# Reading a nanobody interface on acyl carrier protein

The target is an acyl carrier protein from Escherichia, a member of a family that shuttles growing acyl chains between enzymes. Its site is helical, with hydrophobic side chains bordered by charged and polar ones. Every structure and outcome here is computed, and none has been measured.

Target sequence: MIQNDKVFTSICSIIAEAKGISQDDITPKTRLSSLGLDSLDFVELMVLCKREFAVNISSSFLSENKDISILQLCDYINTEVKAMSRNSS

Starting nanobody: QVQLQESGGGLVQAGGSLRLSCAASERLSGLALVGWFRQAPGREREFLAQIRGSSGSAYYAESVKDRTTISRDNAKNTVYLEMNNLNADDTGIYFCAALKFLDESLLEFELYWGQGTQVTVSS

Residues are numbered sequentially along each chain, without an antibody numbering scheme. The site's hydrophobic residues include Leu40, Phe42, Val43, Met46 and Val47, and its charged ones include Asp41, Glu44 and Arg51. Each mutant is made from and compared with the parent, the best design so far.

## 1. What does L107N do in CDR3?

Prediction: This swap is predicted to be very harmful. The binder's Leu107 nestles against the target's Ser39, Phe42, Val43, Met46 and Ser59, whereas the mutant has no reliable binding pose. Asparagine is similar in size but polar, so it probably suits this greasy patch poorly.

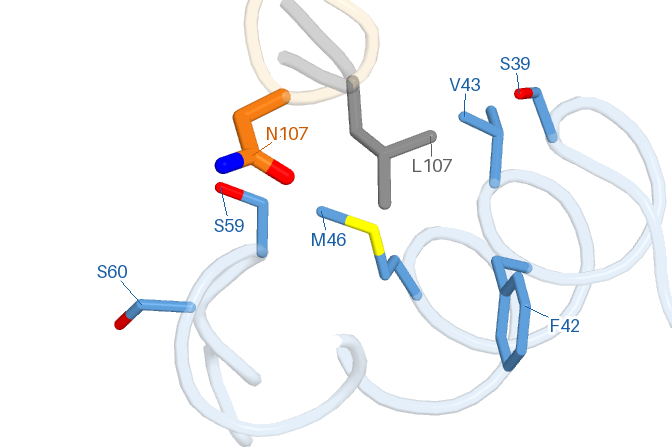
L107N laid onto the parent's pose, with the old side chain gray, the new one orange and target residues, including Phe42, Val43 and Met46, blue. Each close-up shows one of several predicted models, with close polar atoms joined by dashes; the text counts only contacts that most of the models share.

## 2. How does R52Y/S57N fare in CDR2?

Prediction: The pair is expected to be severely harmful. The binder's Arg52 lies against the target's Leu40 and forms salt bridges with Asp41 and Glu44, while Ser57 only grazes the target's Glu17. The mutant cannot be placed with confidence. Losing the positive charge is a plausible cause, though the swaps are not separated.

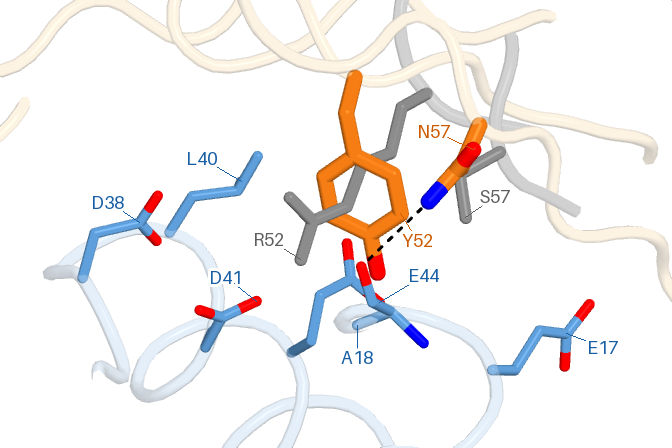
R52Y/S57N with target residues including Glu17, Leu40, Asp41 and Glu44.

## 3. What follows from S55G/L102I?

Prediction: These swaps are predicted to be harmless, with no real gain either, so the parent stays. Neither binder position, 55 in CDR2 or 102 in CDR3, keeps a consistent hold on the target before or after.

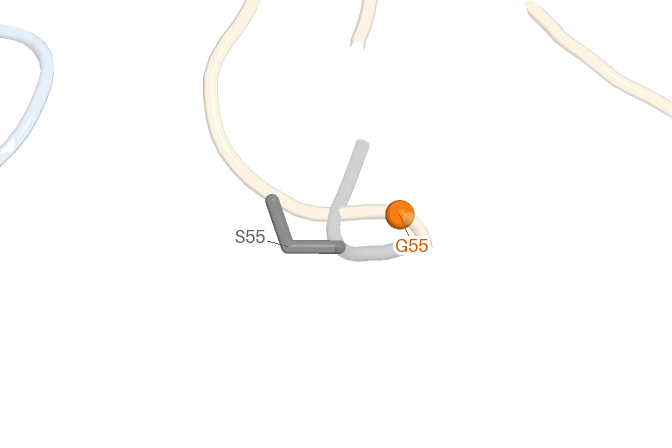
S55G, with no target residue near enough to draw.

## 4. What is the effect of A58E/L106P?

Prediction: The combination is computed to be very harmful. The binder's Ala58 merely brushes the target's Glu17, and Leu106 makes a backbone hydrogen bond to the target's Ser59. No dependable pose remains. Proline could distort CDR3, or the new glutamate could repel Glu17.

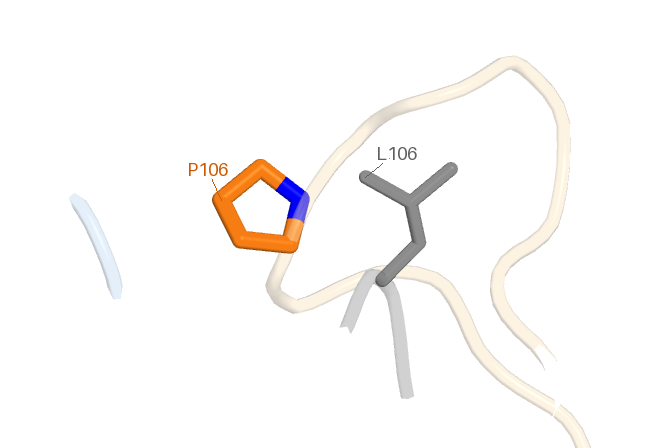
L106P, with no target residue within drawing range.

## 5. How does L33G/L106D turn out?

Prediction: A strongly harmful effect is predicted. The binder's Leu33, in CDR1, rests on the target's Leu40 and Glu44, and Leu106 supplies the backbone bond to Ser59. The mutant's placement is uncertain. Glycine removes a packing side chain and aspartate adds charge to CDR3, and either could be responsible.

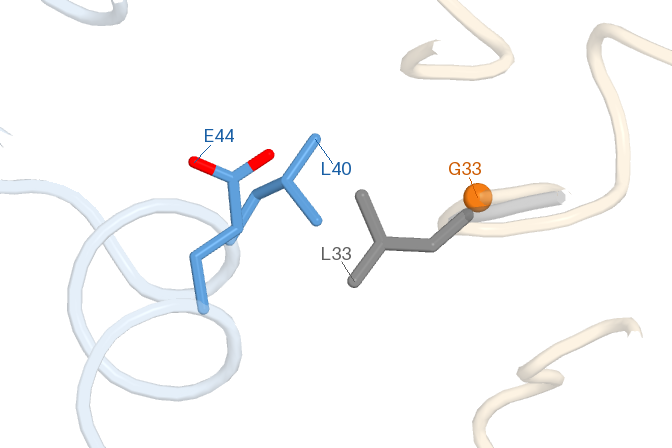
L33G laid onto the parent's pose, beside the target's Leu40 and Glu44.

## 6. What does F101I/L111E do in CDR3?

Prediction: This mutant is predicted to be harmful. The binder's Phe101 touches the target's Ser39, Leu40 and Val43, and isoleucine keeps only Leu40 and Val43. Binder position 111, previously without a steady partner, now forms salt bridges with the target's Lys50 and Arg51.

Elsewhere, the binder's Leu33 trades Leu40 for Val47, and its Gln50 gains a hydrogen bond to Glu44. These contacts do not readily explain the decline.

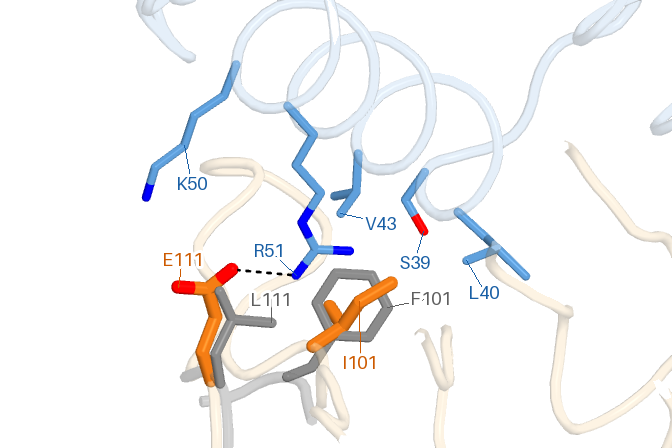
F101I/L111E with the target's Ser39, Leu40, Val43, Lys50 and Arg51.

## 7. What comes of Q50L/L99V?

Prediction: Together they are expected to be very harmful. The binder's Gln50, in CDR2, hydrogen bonds to the target's Arg51, whereas leucine just leans on Glu44. Binder position 99, in CDR3, touches the target's Val43 either way.

Despite some new contacts, the binder's Phe47 leaves Arg51, Leu33 leaves Leu40 and Leu107 leaves Met46. Losing a polar anchor may unsettle the interface, although L99V could contribute.

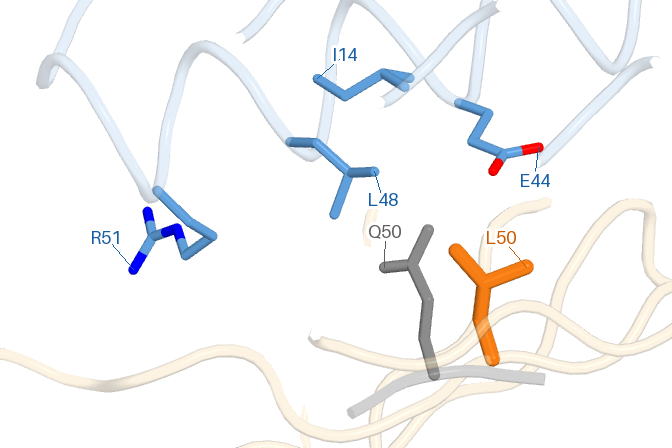
Q50L with the target's Ile14, Glu44, Leu48 and Arg51.

## 8. How does Y59T fare in CDR2?

Prediction: The swap is predicted to be harmful. The binder's Tyr59 covers the target's Ser13, Ile14 and Leu48, but threonine only skims Glu17 and Glu44. Contacts also shift elsewhere, and CDR3 loses its backbone bond to the target's Ser59 and its contact with Met46. The large ring probably helps seat the whole binder.

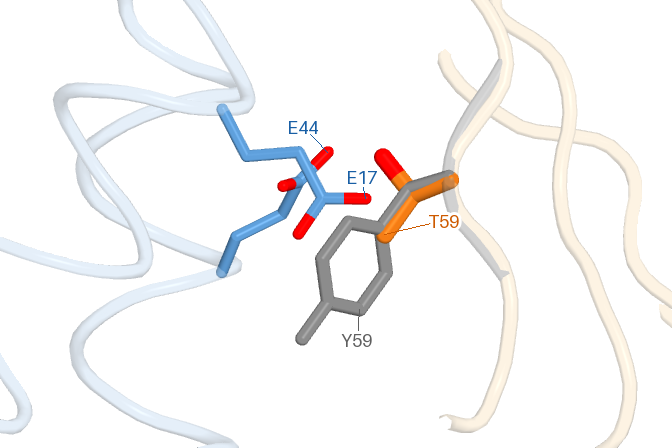
Y59T near the target's Glu17 and Glu44, with the parent laid onto the mutant's pose.

## 9. What happens with Q50Y/L107Y?

Prediction: The computed effect is severely harmful. The binder gives up Gln50, which bonds to the target's Arg51, and Leu107, which fits against Phe42, Val43 and Met46. No convincing pose emerges. Tyrosine may be too bulky at either position.

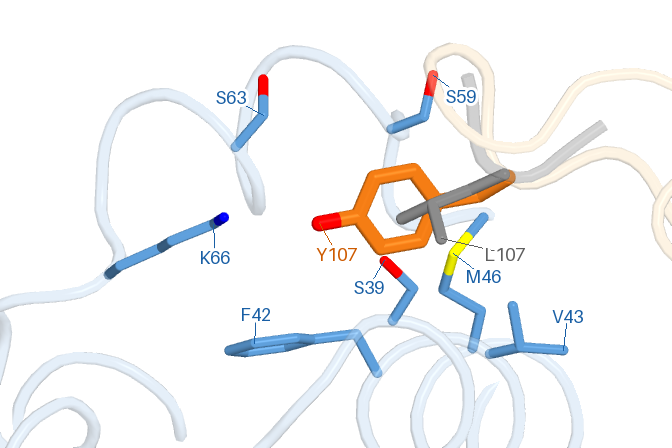
L107Y with target residues including Phe42, Val43, Met46 and Ser59.

## 10. What does Q50D do?

Prediction: This swap is predicted to be very harmful. The parent's Gln50 hydrogen bonds to the target's Arg51, while the mutant finds no trustworthy pose. Aspartate might seem a natural partner for arginine, but it is shorter than glutamine and brings negative charge near the target's Glu44. A neutral amide with more reach appears to fit better.

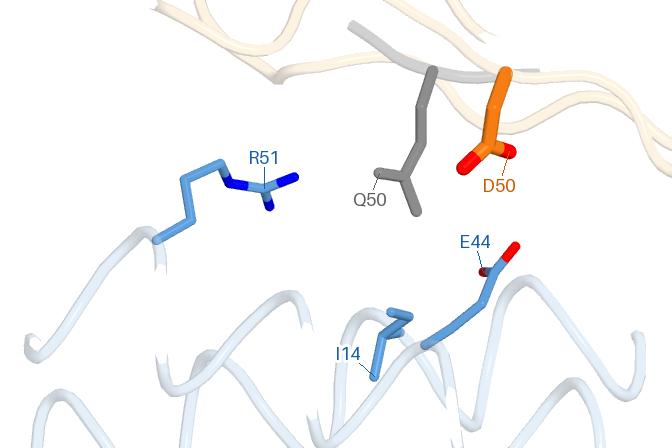
Q50D with the target's Ile14, Glu44 and Arg51.

## 11. How does F101I fare alone?

Prediction: It is predicted to be helpful, and this mutant becomes the parent. Isoleucine drops phenylalanine's contact with the target's Ser39 but keeps Leu40 and Val43. The binder's Gln50 gains a hydrogen bond to Glu44, Arg52 reaches Ala18, and Ser57 bonds to the backbone of Glu17.

The smaller side chain may let CDR2 settle closer. Mutant 6 differs only by L111E, which points to that glutamate as its liability, despite the salt bridges.

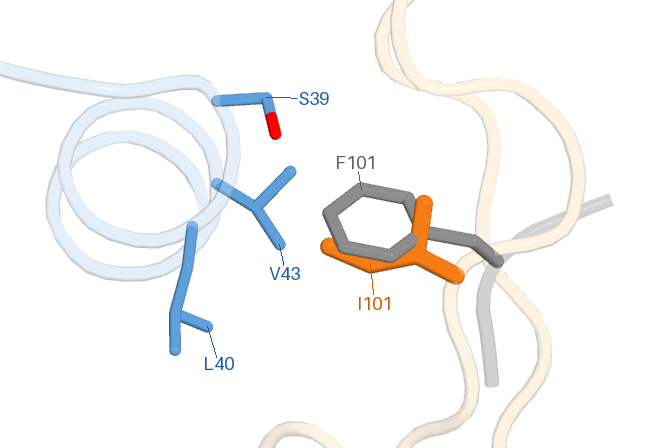
F101I with the target's Ser39, Leu40 and Val43.

## 12. What is the effect of Y59L?

Prediction: A harmful result is expected. Of the target residues under the binder's Tyr59, leucine retains Ile14 and loses Ser13 and Leu48. The binder's Arg52 also lets go of Ala18, and Ser57 of Glu17. As with threonine, a smaller side chain seems unable to span this surface.

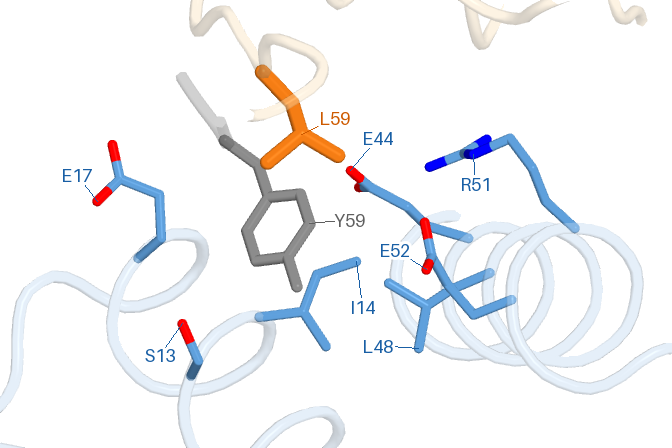
Y59L with target residues including Ser13, Ile14 and Leu48.

## 13. What follows from R52D/A58L?

Prediction: The pair is predicted to be strongly harmful. The binder's Arg52 touches the target's Ala18 and Leu40 and pairs with Asp41 and Glu44, while Ala58 hardly reaches Glu17. The mutant has no credible pose. Aspartate would face like charges, a likely problem, though A58L is not tested alone.

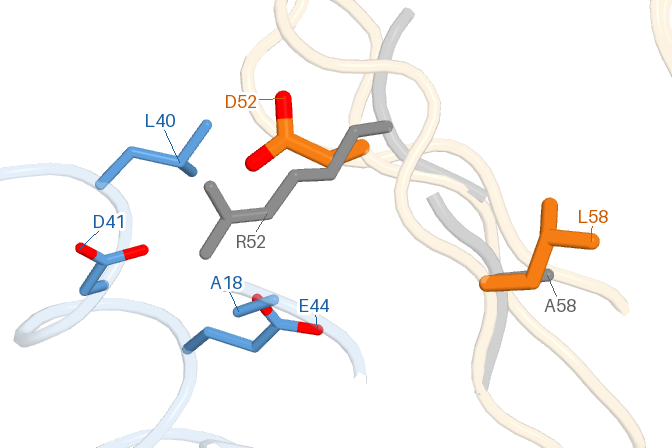
R52D/A58L laid onto the parent's pose, with the target's Ala18, Leu40, Asp41 and Glu44.

## 14. What does L106G do?

Prediction: Glycine here is computed to be very harmful. The binder's Leu106 bonds to the target's Ser59 through its backbone, which glycine also has, yet the mutant cannot be reliably positioned. The added flexibility may undo the loop shape that presents this bond and the neighboring Leu107.

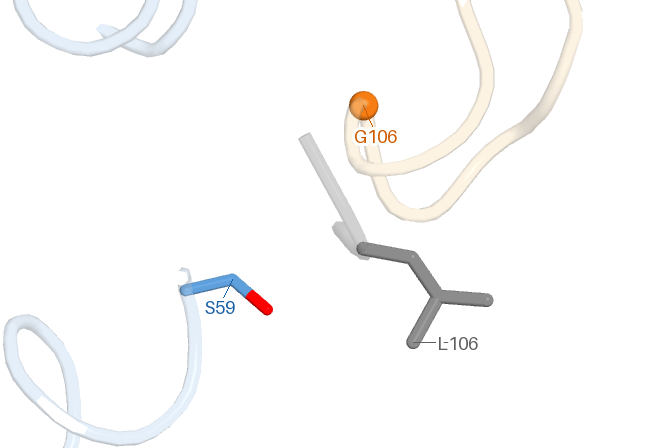
L106G laid onto the parent's pose, beside the target's Ser59.

## 15. How does L106R/E110T turn out?

Prediction: These CDR3 swaps are predicted to be helpful, and both enter the parent. Arginine preserves leucine's backbone bond to the target's Ser59. Binder position 110 has no lasting contact before or after, and Leu33 loses the target's Leu40.

The contacts do not explain the gain. Both swaps make the binder less negative, which may suit the site's acidic residues, but neither can be credited alone.

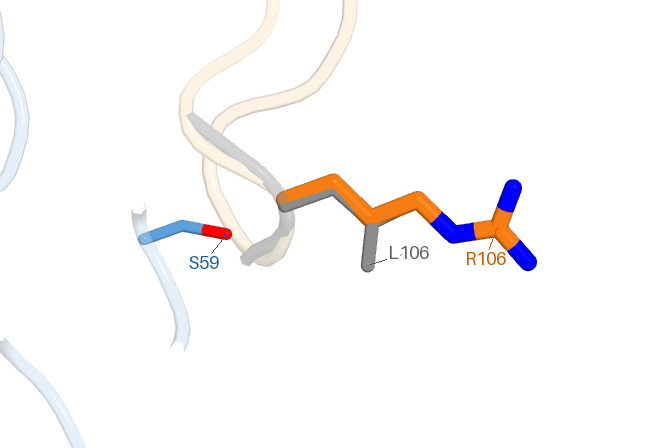
L106R beside the target's Ser59.

## 16. What comes of F109Y/L111F?

Prediction: The combination is expected to be helpful, so it is carried forward. The binder's Tyr109 keeps phenylalanine's contacts with the target's Val43 and Val47. Phe111 now rests on Val47, where leucine had no steady partner. Fuller coverage of this hydrophobic patch may explain the gain, though the tyrosine could also matter.

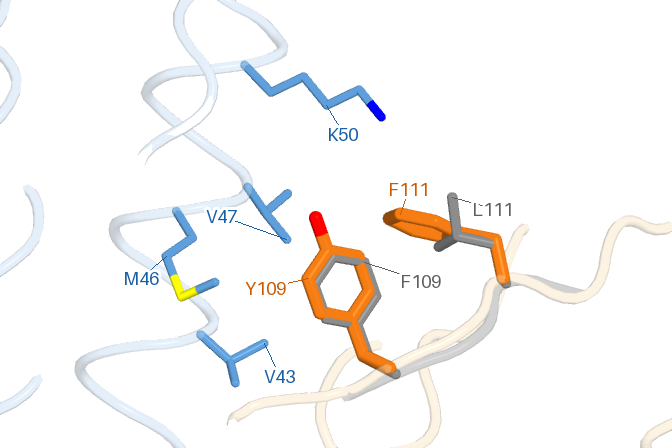
F109Y/L111F with the target's Val43, Met46, Val47 and Lys50.

## 17. What does G30S do in CDR1?

Prediction: The swap is predicted to be harmless but brings no advantage, and the parent stands. Neither glycine nor serine at binder position 30 engages the target consistently.

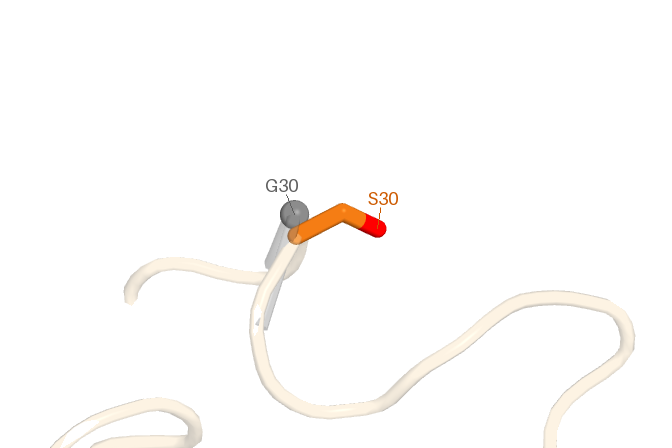
G30S, with no target residue close enough to show.

## The resulting design

Mutant 16 is the best overall, carrying F101I/L106R/F109Y/E110T/L111F. It is predicted to be far better than the starting nanobody, and its interface is modelled with confidence.

Final sequence: QVQLQESGGGLVQAGGSLRLSCAASERLSGLALVGWFRQAPGREREFLAQIRGSSGSAYYAESVKDRTTISRDNAKNTVYLEMNNLNADDTGIYFCAALKILDESRLEYTFYWGQGTQVTVSS

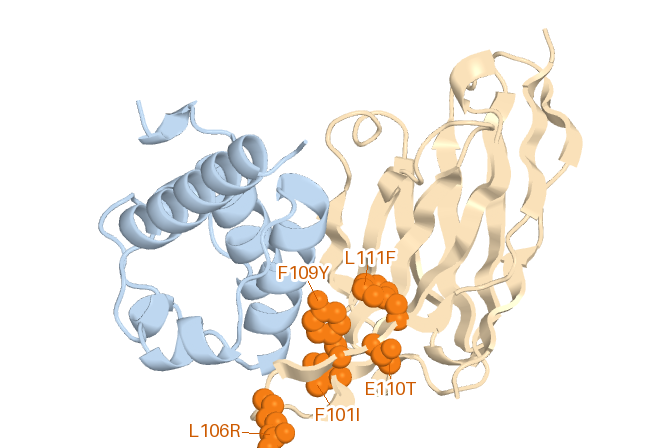
The whole final complex, with the target pale blue, the binder pale orange and side chains that differ from the start as orange spheres.

## What this target wants from a binder

The predictions favor hydrophobic CDR3 side chains over the target's Leu40, Phe42, Val43, Met46 and Val47. That means leucine at binder position 107, isoleucine over phenylalanine at 101, and aromatic rings at 109 and 111, though those rings are only tested together. Position 106 works with leucine or arginine, each keeping the backbone bond to the target's Ser59.

In CDR2, they favor neutral, polar Gln50 bonding to the target's Glu44 and Arg51, and positive Arg52 against Asp41 and Glu44. Binder position 59 does best with tyrosine's broad ring, which covers Ser13, Ile14 and Leu48 and, in the final design, hydrogen bonds to the target's Glu52.

They disfavor asparagine at binder position 107, glycine at 106, aspartate at 50, glutamate at 111 and smaller side chains at 59. Replacing Arg52 or Leu33, or putting proline or aspartate at 106, also looks risky, though that evidence comes only from paired swaps.